Side-chain swaps in a minibinder against an AprI/Inh family inhibitor

The target is an AprI/Inh family metalloprotease inhibitor from Pseudomonadota.

Target sequence: MASSLVLPSAGSLAGQWVITDKGVSCRVRLETQEMSSANGYALTLLTPCPEQLLPASSVAWRPAPDGIELLAHDGSSTVFFSREGNHYRSDIWNDTGKILKRKAG

Starting minibinder: SRKIMEEVIEFIEEQLEKYPELAKIDMSSPEFRELFRELVRPLKEFAEKNNITWYLVEKVLVRLMREYFKSRDYELMLEVMNE

Predicted complex (target, then binder):
Amino acid sequence: MASSLVLPSAGSLAGQWVITDKGVSCRVRLETQEMSSANGYALTLLTPCPEQLLPASSVAWRPAPDGIELLAHDGSSTVFFSREGNHYRSDIWNDTGKILKRKAG
Amino acid sequence: SRKIMEEVIEFIEEQLEKYPELAKIDMSSPEFRELFRELVRPLKEFAEKNNITWYLVEKVLVRLMREYFKSRDYELMLEVMNE
């Protein structure tokens, strides 16, 4: 059997990440504090984040198979990041899109 | 591989249209699991016939299920897809 998608735990994904697109970036923290209204976990902005990089409605997140899903308060998806090696990309249908990568250090 | 991705999307969307009841059935029920299994079967045949990796098909199916049927029992879906 070919290998399947992996559903990571929230604990394994928690921590600081950087979202980057076309030279603009911001830092976020994927928290493990639950946000039941979104059926997910809290998302914290550590630096200002332009709307074009991350919709302001993005207040939560949850793990997905080979992915990280950002969520609005009601649980609707705002950005979906698909795993690509050791980072994630918001548009797996082409090479454009936001990059989500762990903060180095 | 972009053209292959588009072919996979189109085929999976075609199959999903045949099973609108998936959005109405409780995901914990045996009926959902059985119907989802019937959805997955032609996808496995499609991947084999077209020499497409199962990983790619799974990735697209999970995304489309997320978009079309707000179902979020990823563990169930992965279990059935990998039987």
């Amino acid at each position: 059997m070919a290998s399947s998608l992996v559903l990571p735990s929230a604990g394994s994904l928690a921590g600081q990440w950087v979202i980057t697109d076309k030279g603009v970036s911001c830092r976020v923290r994927l928290e493990t504090q639950e946000m039941s209204s979104a059926n997910g976990y809290a998302l914290t902005l550590l630096t200002p984040c332009p709307e074009q990089l991350l919709p302001a409605s993005s207040v939560a997140w949850r793990p997905a198979p080979d992915g990280i899903e950002l969520l609005a308060h009601d649980g609707s998806s705002t950005v979906f990041f698909s795993r690509e090696g050791n980072h994630y990309r918001s548009d797996i249908w082409n090479d454009t899109g936001k990059i989500l990568k762990r903060k180095a250090g | 591989s972009r053209k292959i991705m588009e072919e996979v999307i189109e085929f999976i969307e075609e199959q999903l249209e045949k099973y609108p009841e998936l959005a109405k059935i409780d995901m914990s029920s045996p009926e959902f699991r059985e119907l989802f299994r019937e959805l997955v079967r032609p996808l496995k045949e499609f991947a084999e016939k077209n020499n497409i990796t199962w990983y790619l098909v799974e990735k697209v199916l999970v995304r489309l299920m997320r978009e079309y049927f707000k179902s979020r029992d990823y563990e169930l879906m992965l279990e059935v897809m990998n039987e």

All structures and outcomes here are computed predictions, and none has been measured.

1. The first mutant, V62L, lengthens a side chain in the binder's helix 4 that rests on target Pro65. Predicted binding is improved, making this the current lead. Leu62 still meets Pro65 and may fit its nonpolar ring better, although binder Tyr74 loses a hydrogen bond to target Glu69.

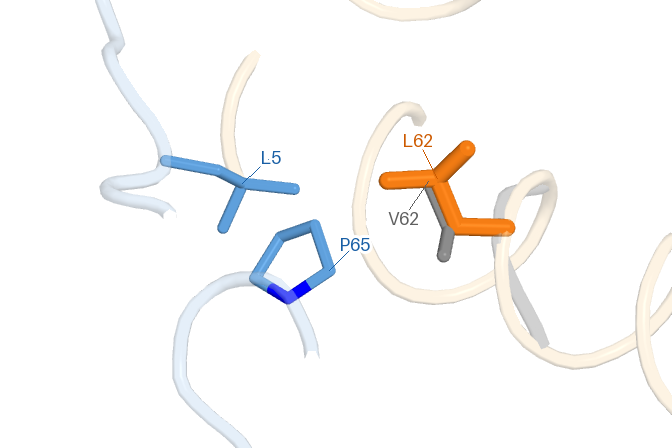
V62L near target Leu5 and Pro65, with the old side chain gray, the new one orange and target residues blue. In every panel, a dashed line is a polar contact in that particular model; the text goes by what most predictions agree on, which may be fewer bonds.

2. R66W+N82Y replaces a helix 4 arginine lying against target Phe80 and a helix 5 asparagine that grazes target Ser3. The calculation strongly disfavors the pair. It finds no reliable bound arrangement, so contacts cannot show which swap is responsible.

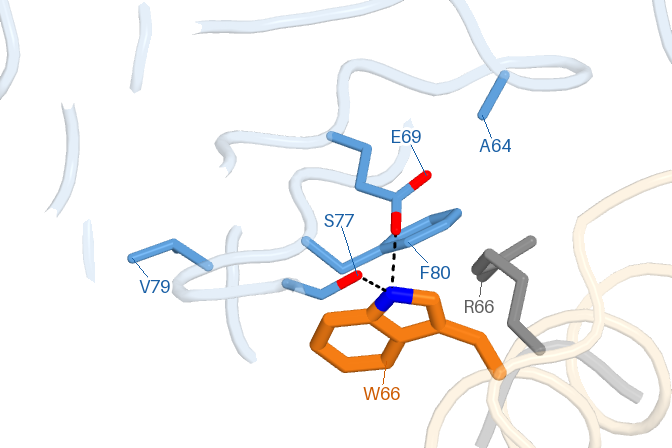
R66W with target Glu69, Ser77 and Phe80.

3. L62M+Y74K changes the leucine on target Pro65 and a helix 5 tyrosine covering target Leu7, Ala64 and Pro65. Predicted binding is far weaker, and the binder's placement becomes uncertain. Trading a ring for a charge on this nonpolar patch is a plausible cause, though methionine may contribute.

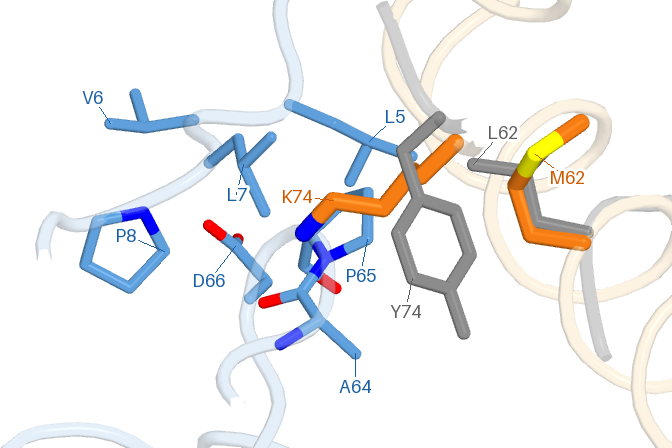
L62M+Y74K overlaid on the lead's pose, with target Leu7, Ala64 and Pro65.

4. I9K puts lysine in helix 1, where isoleucine touches target Trp93. The mutant ranks much lower and yields no dependable complex. In this sequence, losing a branched hydrophobic group or adding a charge appears costly.

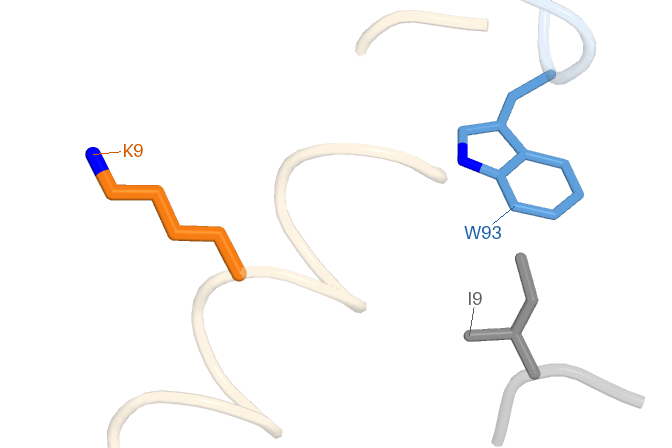
I9K overlaid on the lead's pose, beside target Trp93.

5. R66K+L78E alters the arginine on target Phe80 and a helix 5 leucine contacting target Leu5 and Pro65. This is predicted to weaken binding greatly, with no clear docking geometry. Lysine preserves the charge, so glutamate on a greasy surface is the likelier, though unproven, culprit.

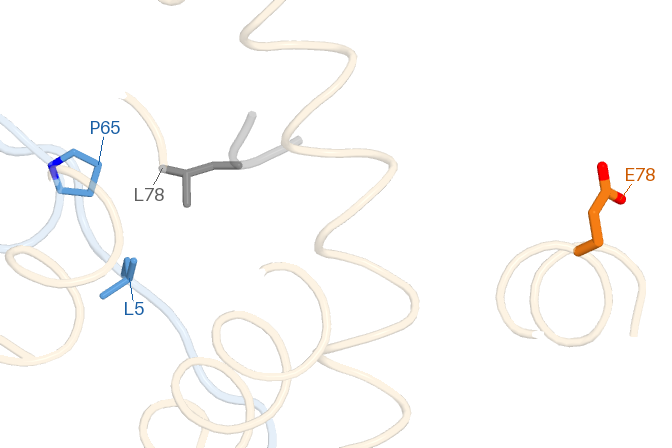
L78E overlaid on the lead's pose, with target Leu5 and Pro65.

6. Y74E changes only the tyrosine over target Leu7, Ala64 and Pro65. Predicted binding is sharply reduced, and the model cannot place the binder with confidence. A charged carboxylate is probably a poor substitute for the broad ring covering these residues.

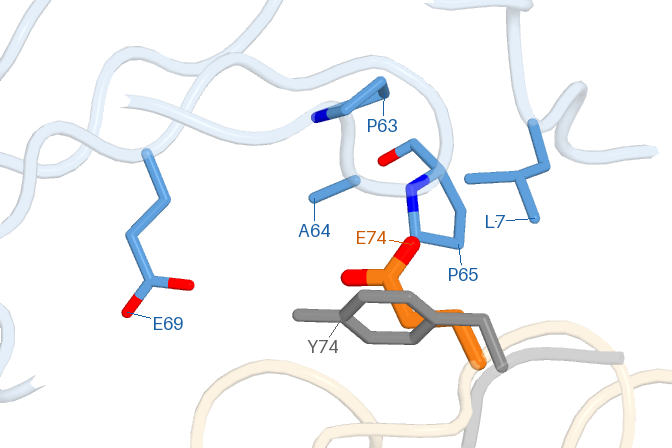
Y74E overlaid on the lead's pose, with target Leu7, Ala64 and Pro65.

7. K59F+Y74V replaces that same tyrosine and a helix 4 lysine touching target Leu5. The pair ranks far lower, without a trustworthy bound structure. Valine may be too small to cover the tyrosine's patch, but its effect cannot be separated from the phenylalanine's.

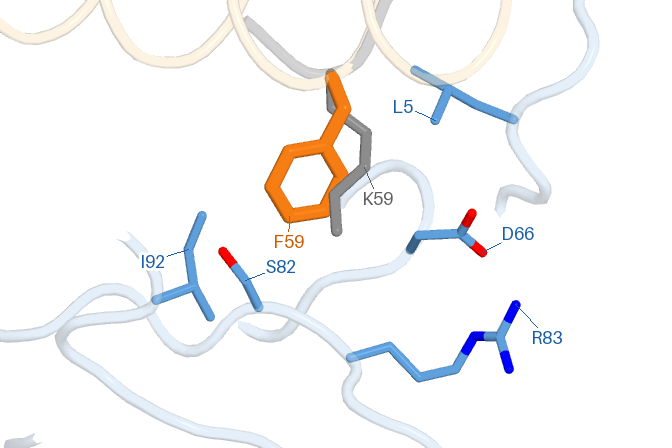
K59F with target Leu5, Asp66 and Ile92.

8. I9K+E58Q changes the isoleucine on target Trp93 and a helix 4 glutamate on target Leu5. Predicted binding is stronger, and both swaps enter the current lead. Each new residue keeps its partner, while target Asp66 gains a salt bridge to binder Arg66 and loses a hydrogen bond to binder Tyr55. Since I9K alone was strongly disfavored, E58Q makes the difference, perhaps by removing a charge beside Leu5. Whether the lysine itself helps is unknown.

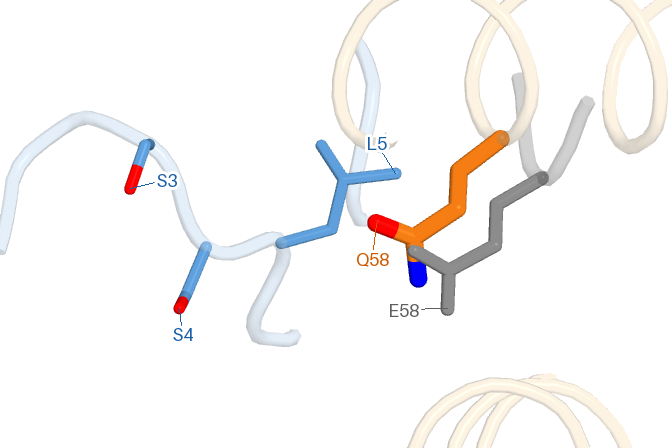
E58Q with target Ser3, Ser4 and Leu5.

9. Q58W+R66L exchanges the glutamine on target Leu5 and the arginine that pairs with target Asp66 and leans on Phe80. The mutant is heavily disfavored by the calculation. No convincing complex emerges, but leucine cannot form the arginine's salt bridge, which may be part of the cost.

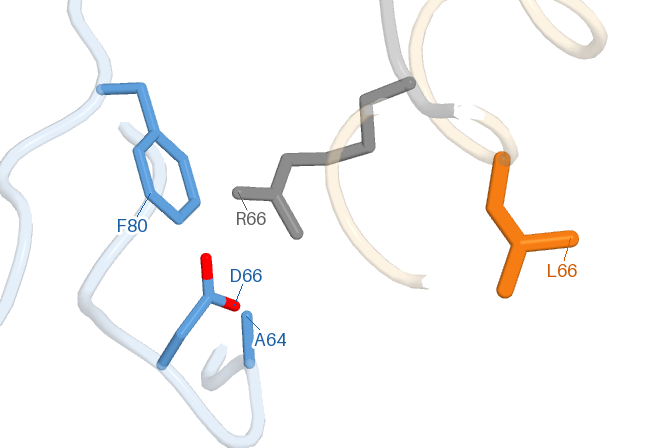
R66L overlaid on the lead's pose, with target Asp66 and Phe80.

10. Q58K+R72L changes the glutamine on target Leu5 and a loop arginine that forms a salt bridge with target Glu69 while close to the like-charged target Arg62. Predicted binding is reduced. Binder Lys58 only brushes Leu5, Leu72 finds no lasting partner, and Arg66 loses its bridge to target Asp66. A charge at position 58 may again suit the nonpolar neighbor poorly.

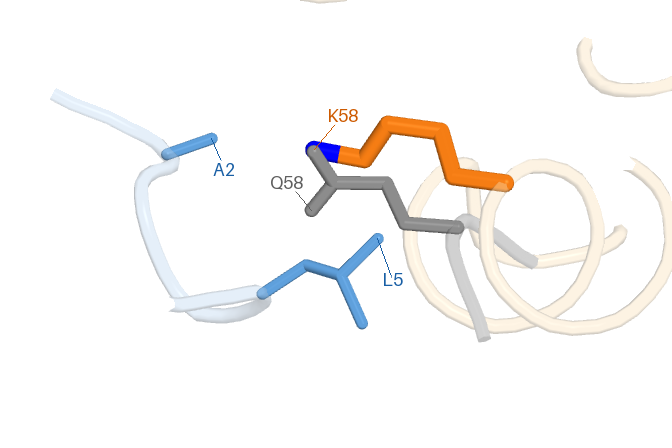
Q58K with target Ala2 and Leu5.

11. L64R+L78E replaces two leucines, one in helix 4 against target Trp93, the other against target Leu5, Val6 and Pro65. The mutant ranks far lower, and its binding mode is unresolved. Either charge could be expensive to bury, and both mutants containing L78E have fared badly.

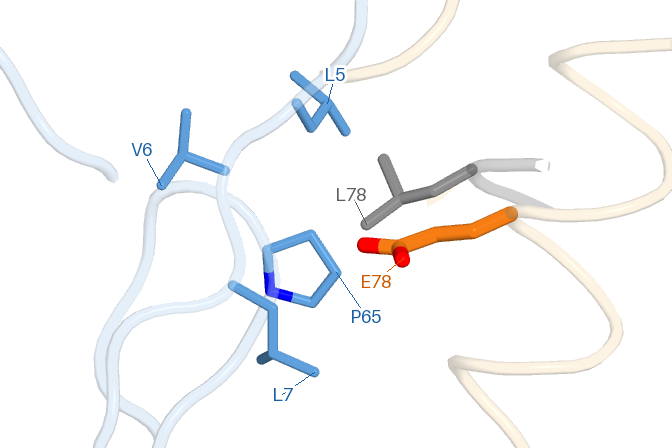
L78E with target Leu5, Val6 and Pro65.

12. R72L alone removes the loop arginine near target Glu69 and Arg62. It is favored by the calculation and joins the current lead. The backbone of Leu72 hydrogen-bonds to target Arg62, and binder Arg66 moves its salt bridge from target Asp66 to Glu69. The gain probably comes from relieving repulsion while Glu69 keeps a partner. This also points to Q58K as the liability in mutant 10.

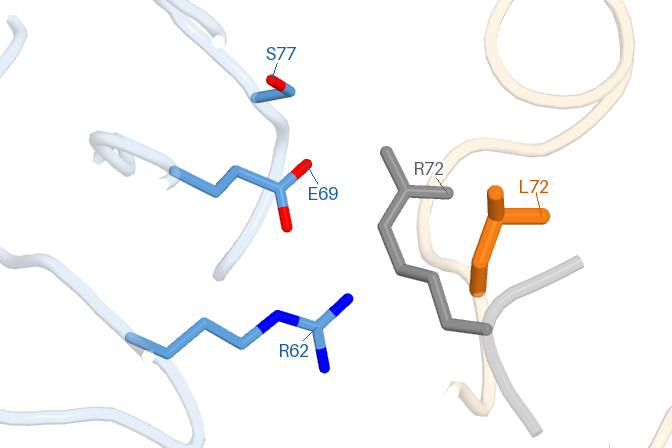
R72L with target Arg62, Glu69 and Ser77.

13. Y55E+Y74V removes two binder tyrosines. Tyr55, in helix 4, touches target Leu5 and hydrogen-bonds to Asp66, while Tyr74 now spans target Leu7, Arg62, Ala64 and Pro65 and hydrogen-bonds to Glu69. Predicted binding is weaker. Glu55 gains a salt bridge to target Arg83 and a backbone hydrogen bond to target Ser3, but Val74 reaches only Pro65. The lost aromatic coverage seems to outweigh the new polar links.

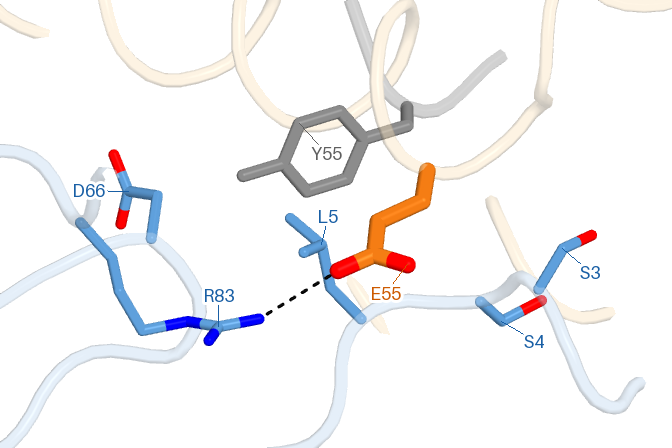
Y55E with target Ser3, Leu5, Asp66 and Arg83.

14. L62W+R66F replaces the leucine on target Pro65 and the arginine engaging target Glu69, Ser77 and Phe80. The pair is predicted to weaken binding severely. Trp62 reaches target Leu5 and Phe80 as well, and Phe66 keeps the arginine's neighbors but forms neither its salt bridge nor its hydrogen bond. Those losses, or crowding by two rings, could explain the drop.

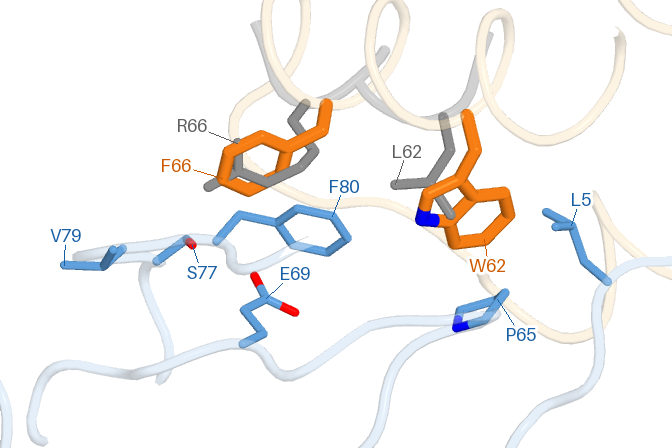
L62W+R66F with target Pro65, Glu69, Ser77 and Phe80.

15. Q58W+K70T alters the glutamine on target Leu5 and a loop lysine that touches target Ser76 and forms a salt bridge with target Asp74. Predicted binding is essentially unchanged, so the current lead stays. Trp58 adds contact with target Pro65, while Thr70 keeps only Ser76. Gain and loss may cancel, or both may be small. Tolerance of tryptophan here casts suspicion on R66L in mutant 9.

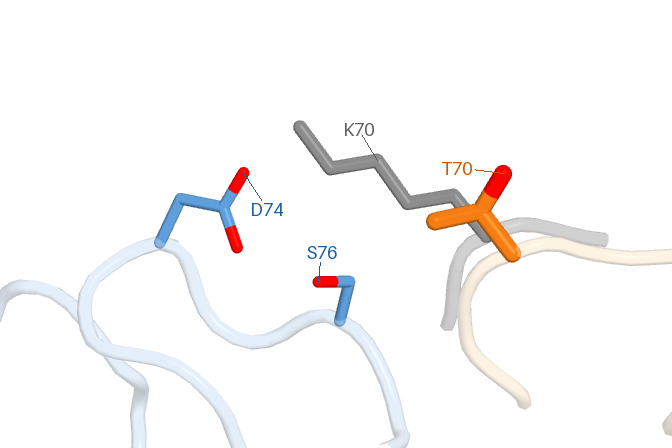
K70T with target Asp74 and Ser76.

16. L62D substitutes aspartate for the leucine on target Pro65. Predicted binding is much weaker. Asp62 still touches the proline, but probably pays to shed water against a ring that offers it no hydrogen bond. Binder Lys70 also loses its contacts with target Asp74 and Ser76.

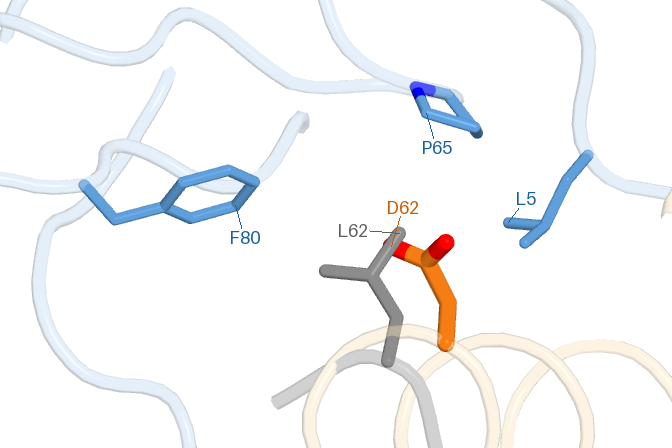
L62D with target Leu5, Pro65 and Phe80.

17. L62W+Y74W enlarges two residues on target Pro65, including the tyrosine hydrogen-bonded to target Glu69. The calculation strongly disfavors this mutant. Trp62 again adds target Leu5 and Phe80, but Trp74 retains only target Leu7 and Pro65 and loses the hydrogen bond. Shape seems to matter more than bulk, though neither swap is tested alone.

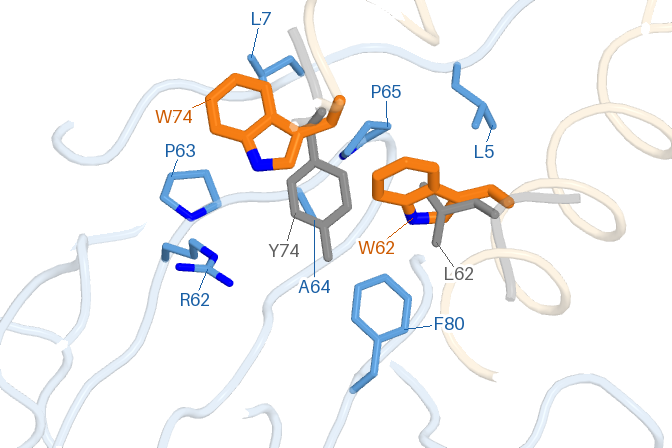
L62W+Y74W with target Leu5, Leu7, Pro65 and Phe80.

18. L78F puts a ring in place of the leucine against target Leu5 and Pro65. It ranks far lower. Phe78 keeps both partners, so the contacts do not explain the drop. A rigid, flat side chain may simply fit this spot less well.

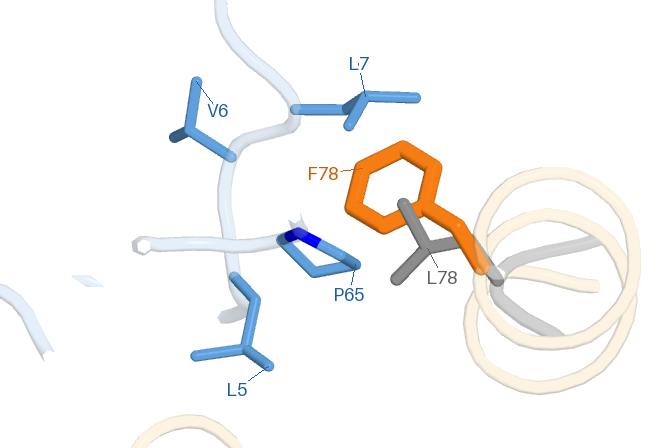
L78F with target Leu5, Val6, Leu7 and Pro65.

19. Q58L+L62I changes the glutamine on target Leu5 and the leucine on target Pro65. The pair is predicted to strengthen binding and becomes the current lead. Both keep their partners, with Leu58 adding Pro65 and Ile62 adding target Phe80. Binder Trp54 now meets Leu5, and binder Arg63 hydrogen-bonds to the target backbone at Phe80 and Arg89, though binder Tyr55 loses its bond to target Asp66. A more continuous nonpolar face on helix 4 is a likely reason, with credit belonging to the pair.

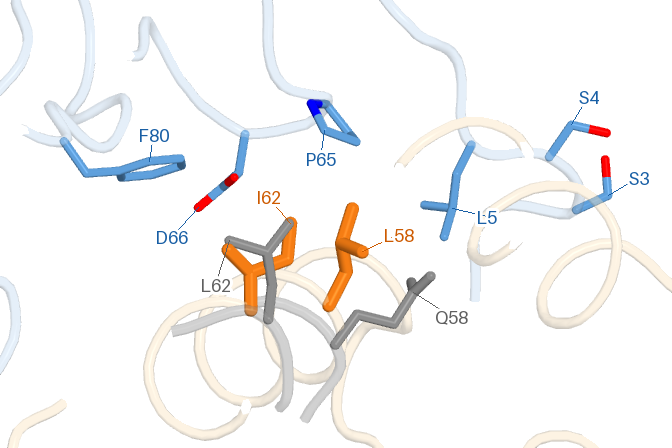
Q58L+L62I with target Leu5, Pro65 and Phe80.

Mutant 19 is the best design overall. It carries I9K+E58L+V62I+R72L relative to the start, ranks far higher, and has a confidently predicted interface.

Final sequence: SRKIMEEVKEFIEEQLEKYPELAKIDMSSPEFRELFRELVRPLKEFAEKNNITWYLVLKVLIRLMREYFKSLDYELMLEVMNE

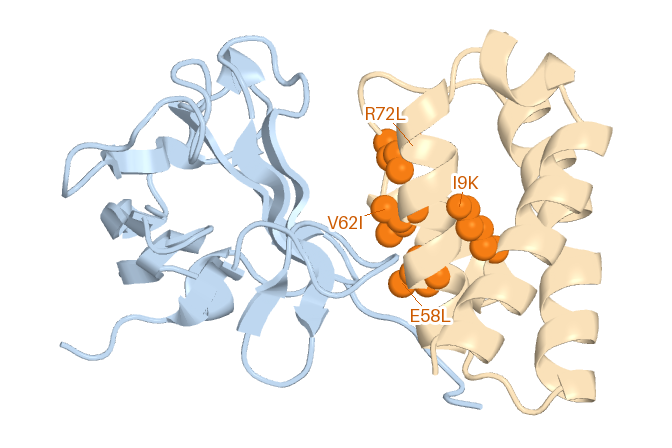
The final complex, with the target pale blue, the binder pale orange and side chains that differ from the start as orange spheres.

The predictions favor a binder that covers the target's nonpolar patch of Leu5, Leu7, Ala64, Pro65 and Phe80 with well-fitting side chains. On the binder, that means leucine or isoleucine at 62, leucine at 78 and tyrosine at 74, which also hydrogen-bonds to target Glu69. Position 58 does best uncharged, with leucine in the top design. A second patch, target Ile92 and Trp93, is covered by binder Met5, Lys9, Lys59, Val60 and Arg63, although Lys9 is accepted only once binder Glu58 is gone.

Around these patches, the favored design keeps Arg63 bonded to the target backbone and Arg66 engaged with target Glu69, Ser77 and Phe80. Every mutant replacing Arg66 ranks far lower, though each carries a second swap. At binder position 72, leucine is preferred to an arginine facing target Arg62.

The calculations argue against charges at binder positions 58, 62, 74 and 78, against phenylalanine at 78 and, from paired swaps only, against tryptophan at 62 or 74. A side chain that touches more of this target does not necessarily improve predicted binding.